The starting design is a three-helix minibinder of 93 residues, set against the cell fate regulator YmcA from Bacillales.

Target sequence: MEEKQERTFDYSSIIGQAKELATLIANSEEVERFKQAEKKISANARVQELIAKIKQKQKQIVKLEHSRRYEEVPVLEQEIDTLQDELDSIPIVLEFKQTQQDINELLQMVTSVIANKVSENIIVSTGGDPLYNETGYPKARPEGVSGCGSSGCGN

Starting design: DDDDDDEKKRNKYLRILLIIIIILLIILIEVAEKMGGSDKSSSIKKKLKKMVDKAIKLLDKNQGNLNDDDVIEAMKSYRQSRRRFLNFLFFSR

Folding the sequences together gives this model.
Amino acid sequence: MEEKQERTFDYSSIIGQAKELATLIANSEEVERFKQAEKKISANARVQELIAKIKQKQKQIVKLEHSRRYEEVPVLEQEIDTLQDELDSIPIVLEFKQTQQDINELLQMVTSVIANKVSENIIVSTGGDPLYNETGYPKARPEGVSGCGSSGCGN
Amino acid sequence: DDDDDDEKKRNKYLRILLIIIIILLIILIEVAEKMGGSDKSSSIKKKLKKMVDKAIKLLDKNQGNLNDDDVIEAMKSYRQSRRRFLNFLFFSR
């Protein structure tokens, strides 16, 4: 009675539903506000000049580190920090960052709704610890012990 | 009785979680397509599509038996890609 029959998982219906949901998200007010803010960013010469300077200096740091010329890196890092502070002071940059955060929050809400509807419970692999997911390694390792299909999994 | 059922329940929930990760990746791909007025959005979409393919292969290759670590890695990859996507538009490479 032990037969190892395995079928390729059929994703077509689930993928189709996910694409429909993604279209709704993509047409949201959050995404529209992002598009408008991105247009303001792209049209602002001062913002684009600052971004280009930061990118140029970041490339210089990579070249210096590759060439083992490490003593020049702190000066470039300080220059980047100054440019980044100037960039962060510009109102349309702050607006753009807010739109990015709003979309991240929308995506997190969608994640929570899907997880609650589909999973009867506990996110087993994370152990419910957001720091655990964020660090990428198991410092607060309750999972290392359980591996868990805990009692909550049975709901 | 209980041992077999517990293993099947654990595997079922890991598969569901991995499917949720695939759904989130697909959503991120479509959102990136709609949000990307820049040339760099196509690069991000290609990386995300590779992650979807990898996640689907995890579902198939293990023949329904998933390891917690594989699902954890998939979730980490999704979160990192979401962060890169949000930061990408200032410092696109």

The binder's first helix lays a hydrophobic stripe across target residues including I14, A18, A22, I25 and I114. Its second helix touches target Y11, its third hydrogen bonds to target Q100 and N104, and its tail rests on target F34, I51 and F96. All structures and binding changes here are computed predictions, not observations.

## Tryptophan at 31

What happens with Y to H at position 13, V to W at 31, G to L at 64 and F to Y at 91? The mutant ranks far worse than the start. Binder V31 had rested against target I25, where tryptophan may be too bulky, but the mutant has no reliable placement from which to judge.

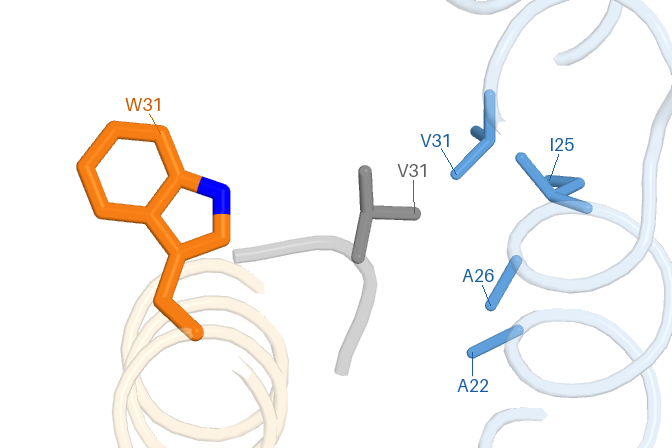
V to W at 31 near target I25 and V31, overlaid on the earlier pose, with the old side chain gray, the new one orange and target residues blue. The close-ups each come from a single predicted structure, whose polar contacts are dashed; only those that persist from model to model count as bonds in the text.

## Asparagine at 31, leucine at 91

How about L to I at positions 24 and 28, V to N at 31 and F to L at 91? Predicted affinity is far lower. Binder L24, V31 and F91 had met target T111, I25 and I54, respectively. Polar asparagine may be a poor partner for isoleucine, though the new pose is too uncertain to single out a swap.

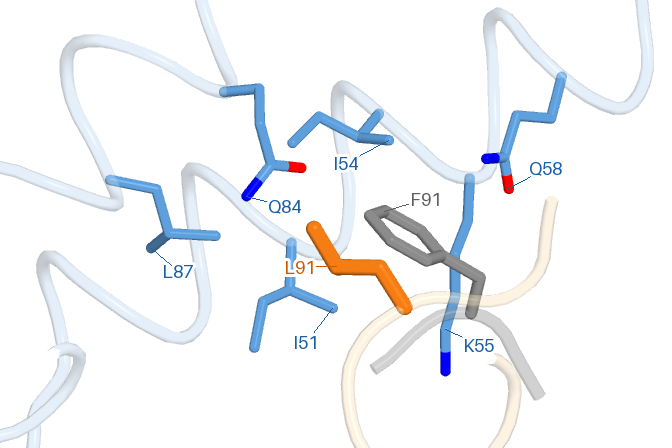
F to L at 91, with target I51, I54 and L87.

## Leucine at 19

Does I to L at position 19 matter? It is predicted to be about neutral. Leucine keeps target I14 and loses F9, while a shift in pose brings binder F90 onto target L87. Either hydrophobic isomer seems acceptable.

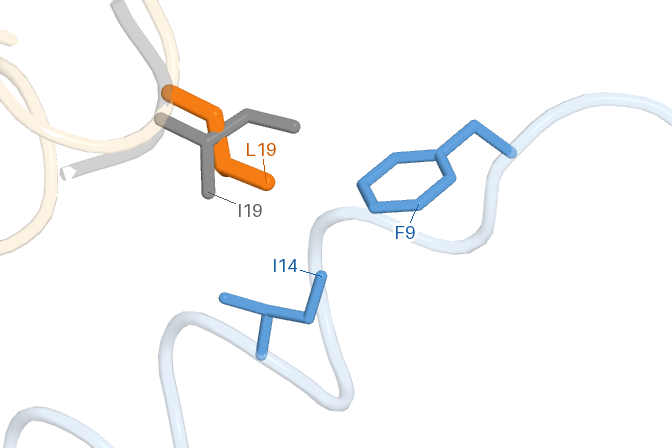
I to L at 19, with target F9 and I14.

## Isoleucine at 31

What does V to I at position 31 do? The mutant comes out far ahead in the prediction and becomes the best design so far. The side chain trades target I25 for target V31. As the pose shifts, binder K34 gains hydrogen bonds to target N27 and K35, and binder I23 moves from target I14 to I114. Isoleucine keeps valine's branching near the backbone and adds one carbon, which plausibly seats the helix better.

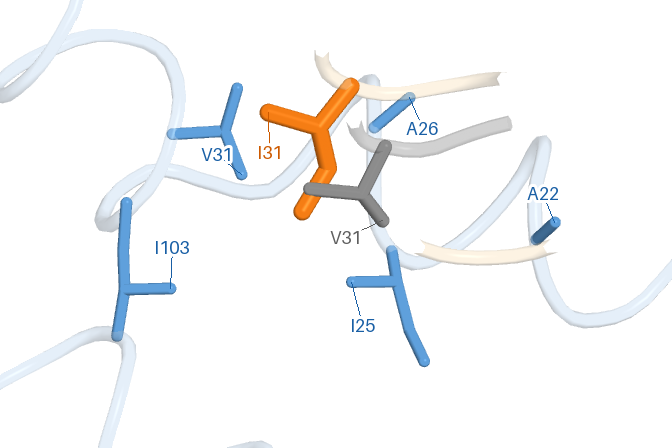
V to I at 31, with target I25, V31 and I103.

## Tyrosine at 16, threonine at 31

With isoleucine carried forward, what follows from I to Y at position 16, I to T at 31, F to W at 85 and F to Q at 90? These swaps are predicted to destabilize the complex greatly. Tyrosine preserves contact with target V118 and I122, but the smaller, polar threonine loses target V31, and tryptophan loses target F34. Reduced hydrophobic burial is a likely contributor.

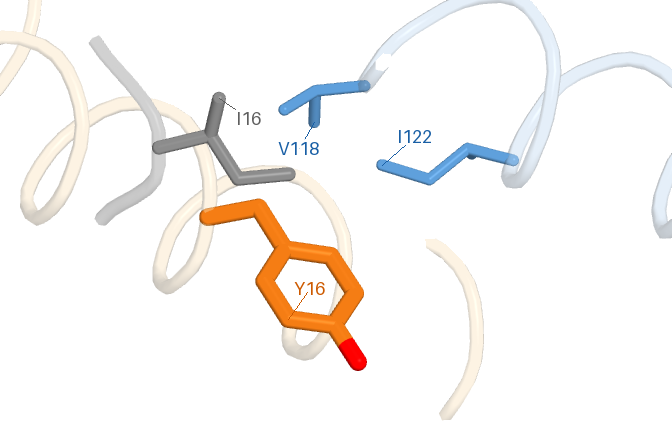
I to Y at 16, with target V118 and I122.

## Prolines at 56 and 90

Consider L to N at position 17, I to P at 56, L to Q at 89 and F to P at 90: how does the binder fare? It ranks far worse. Binder L89 had nestled among target I41, I51 and F96, with a backbone hydrogen bond to K55, whereas glutamine only grazes F96 and Q100. Proline, lacking a backbone amide hydrogen, may also disturb the second helix.

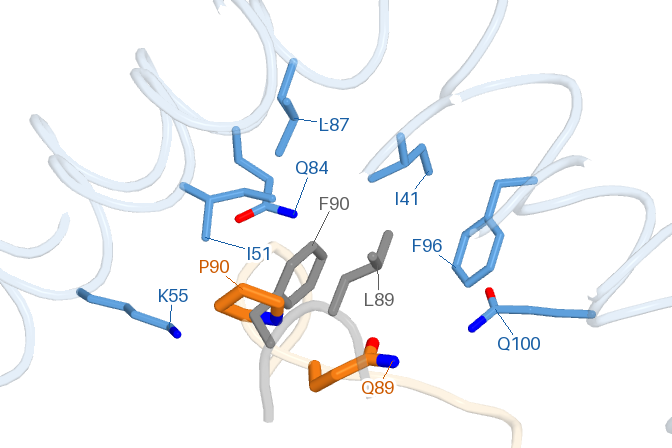
F to P at 90 and L to Q at 89, with target I41, I51, K55 and F96.

## Leucine at 27

What is the effect of D to Y at position 6, I to L at 27, R to Q at 79 and R to F at 93? The prediction puts this mutant far behind. All but the glutamine add contacts: tyrosine with target R141, leucine with L21, and phenylalanine with I41 and F96. However, binder I31 slips off target V31, and binder K34 loses its bond to target N27. The new contacts apparently fail to compensate.

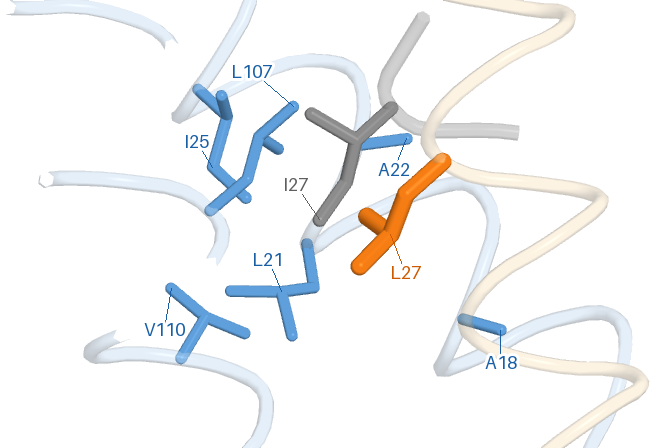
I to L at 27, with target L21, A22 and I25.

## Charges at 20 and 23

Where do I to R at position 20, I to D at 23, L to Y at 59 and L to Q at 89 lead? Predicted affinity falls steeply, and no dependable pose emerges. The two binder isoleucines had covered target A18, I114 and A115. Burying charges against such nonpolar residues would cost them their water without supplying a partner, a plausible part of the loss.

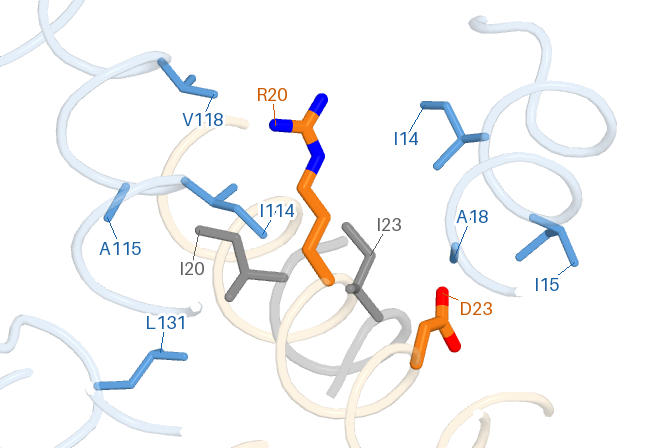
I to R at 20 and I to D at 23, overlaid on the earlier pose, with target A18, I114 and A115.

## Methionine at 27, aspartate at 30

How do I to M at position 27, E to D at 30, K to L at 34 and L to F at 86 combine? They are predicted to be strongly deleterious. Methionine exchanges target I25 for L21 and V110, and aspartate adds target K19. Leucine loses the hydrogen bonds to target N27 and K35, and phenylalanine leaves target F34. Those last losses may outweigh the gains.

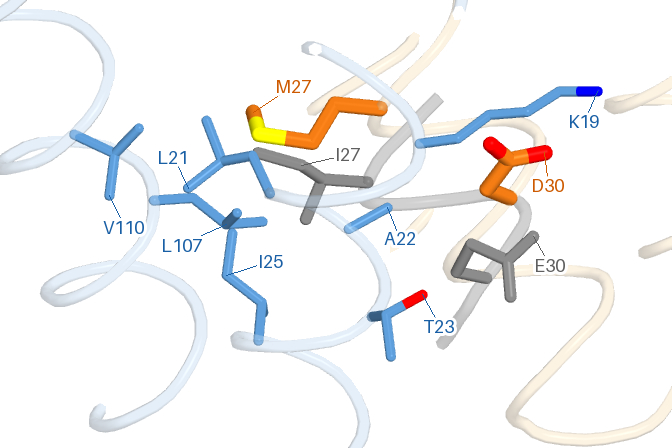
I to M at 27 and E to D at 30, with target K19, L21, A22 and I25.

## Alanine at 27, lysine at 89

What about I to A at position 27, L to I at 28, L to K at 89 and F to I at 90? The mutant ranks far worse. Alanine still reaches target A22 and I25, though with less side chain to bury. Lysine leaves the hydrophobic patch of target I41, I51 and F96 for E38. Isoleucine at 90 picks up target F96, seemingly too little to replace the leucine.

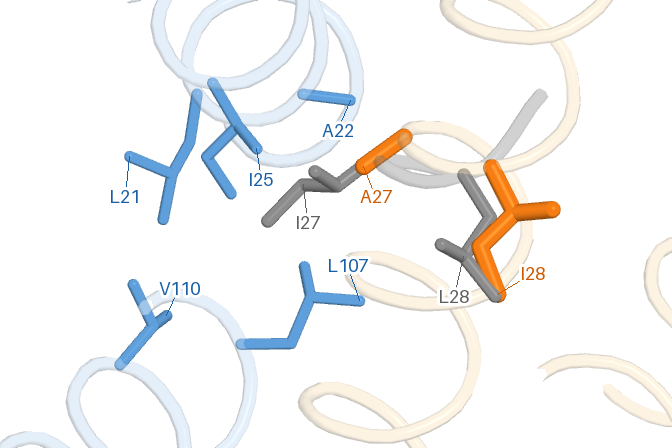
I to A at 27 and L to I at 28, with target A22, I25 and L107.

## Methionine at 31

What results from R to Q at position 15, I to M at 31, L to I at 59 and D to E at 60? Predicted affinity is much lower. Positions 15, 59 and 60 change their contacts little, but methionine only brushes target V31, and binder K34 loses both hydrogen bonds. This suggests that shape matters at 31 as well as hydrophobicity, although the swap is not tested alone.

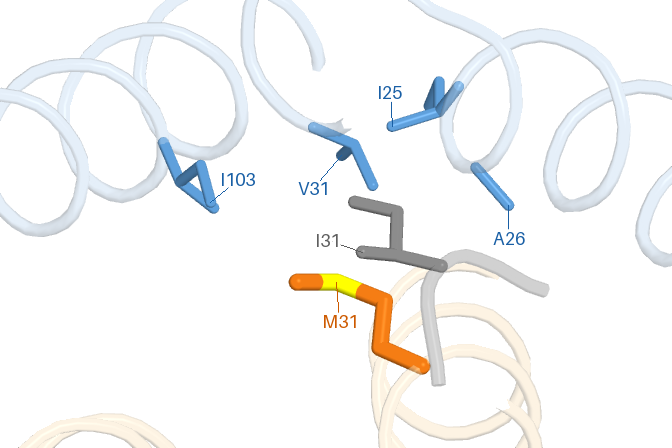
I to M at 31, with target V31 and I103.

## Methionine at 30, threonine at 34

How does the complex respond to R to E at position 15, E to M at 30, K to T at 34 and R to V at 79? It comes out behind in the prediction. Methionine adds target A26, but threonine scarcely reaches target A26 and V31 and makes neither of lysine's hydrogen bonds. It is probably too short. Positions 15 and 79 also lose their faint contacts.

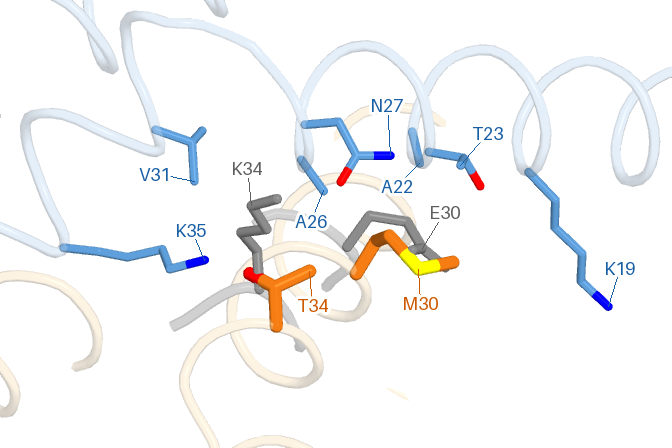
K to T at 34 and E to M at 30, with target A22, A26, N27 and V31.

## Exchanging isomers at 26 and 28

Do I to L at position 26, L to I at 28, Q to H at 63 and I to L at 72 make a difference? Predicted affinity is about unchanged. Position 26 lets go of target I15 and position 72 of target P138, while position 28 settles more firmly on target L107. These modest changes may offset one another.

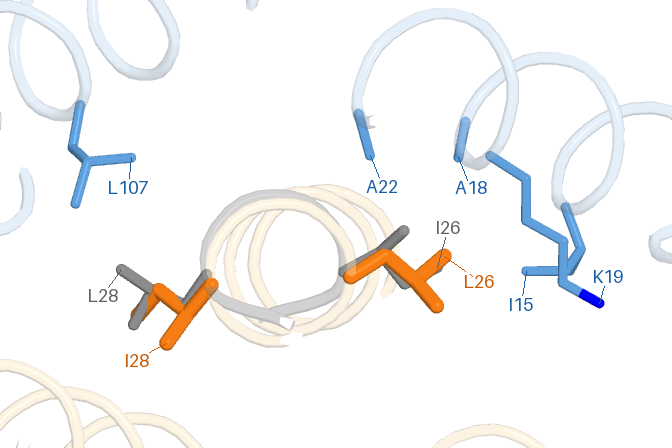
I to L at 26 and L to I at 28, with target I15, A18, K19 and L107.

## Valine at 86

What does L to V at position 86 do alone? It is predicted to destabilize the complex severely. The backbone hydrogen bond to target Q100 survives, but the shorter side chain loses target F34 and I103, and binder I31 loses target V31. Leucine's particular reach and shape appear to anchor this region.

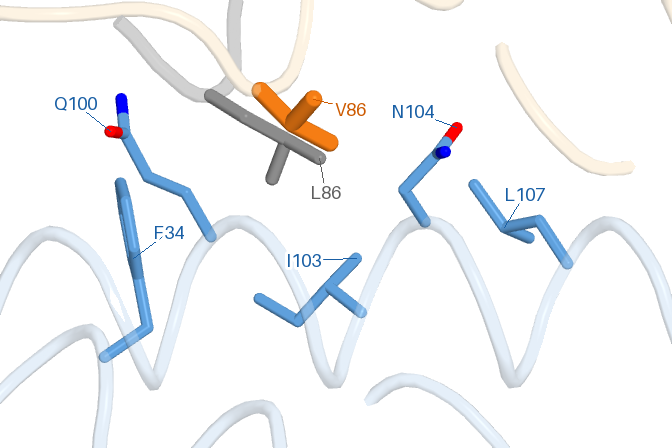
L to V at 86, with target F34, Q100 and I103.

## Leucine at 12, alanine at 30

What comes of K to I at position 9, K to L at 12, E to A at 30 and M to K at 75? The mutant ranks better and becomes the best design so far. Leucine sits against target I122, which lysine had only skimmed, and alanine keeps target A22. Positions 9 and 75 make no lasting contact, the latter giving up target P138. A better nonpolar match at 12 and 30 could explain the gain, but the four swaps share the credit and go forward together.

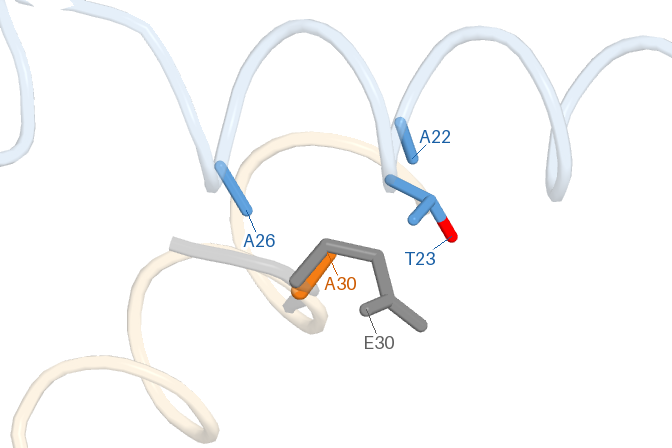
E to A at 30, with target A22, T23 and A26.

## Leucine at 19 in a new setting

On this background, what does I to L at position 19 bring? It is predicted to be neutral. Leucine keeps target Y11 and adds I14, but the extra contact yields no clear predicted benefit, so isoleucine stays.

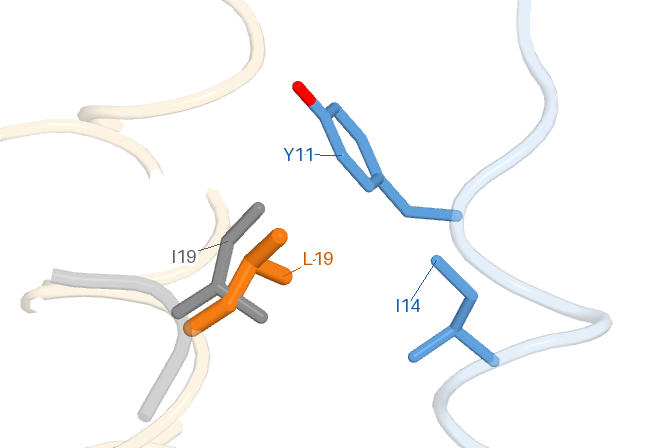
I to L at 19, with target Y11 and I14.

## Tyrosine at 86, histidine at 91

What happens with L to K at position 59, I to V at 72, L to Y at 86 and F to H at 91? The mutant falls far behind in the prediction. Lysine retains target Y11. Tyrosine hydrogen bonds to target N104 but gives up F34, I103 and the bond to Q100, while histidine loses target F34 and E38. Uncovering target F34 is a likely cost.

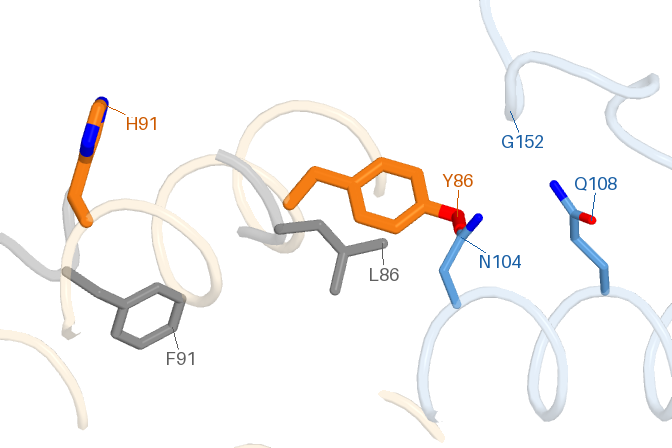
L to Y at 86 and F to H at 91, with target N104 and Q108 and the old binder overlaid on the new pose.

## What the predictions favor

The best design overall carries V to I at position 31, K to I at 9, K to L at 12, E to A at 30 and M to K at 75. It ranks far better than the start, with a confidently predicted interface.

Final design: DDDDDDEKIRNLYLRILLIIIIILLIILIAIAEKMGGSDKSSSIKKKLKKMVDKAIKLLDKNQGNLNDDDVIEAKKSYRQSRRRFLNFLFFSR

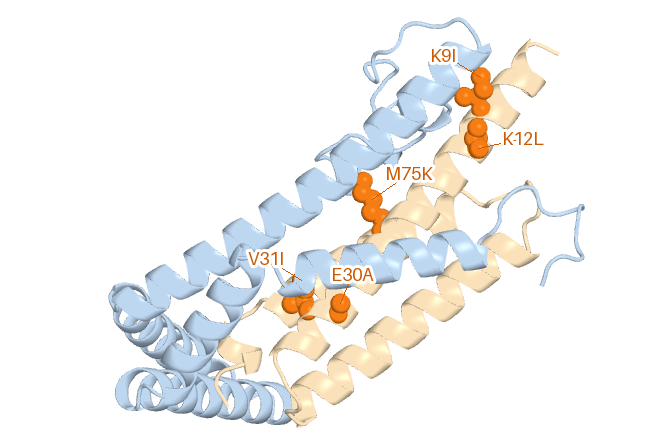
The final complex, with the target pale blue, the binder pale orange and side chains that differ from the start as orange spheres.

The predictions favor a continuous nonpolar face on the binder's first helix, with isoleucines at 20, 23 and 27 covering target I114, A18 and I25. The firmest preferences, each isolated by a single swap, are isoleucine over valine at 31, against target V31, and leucine over valine at 86, against target F34 and I103. Position 19 accepts isoleucine or leucine.

Grouped swaps give softer support to leucine at 12 against target I122, alanine at 30 against target A22, and a long lysine at 34 that hydrogen bonds to target N27. They also favor a hydrophobic tail, with binder L89 on target I51 and binder F91 on target F34.

The changes to avoid, by these predictions, are charges at 20 and 23, polar side chains at 31 and 89, shorter ones at 34 and 86, and aromatic rings at 31 and 86. Additional contacts seem to be worth little when they displace these anchors.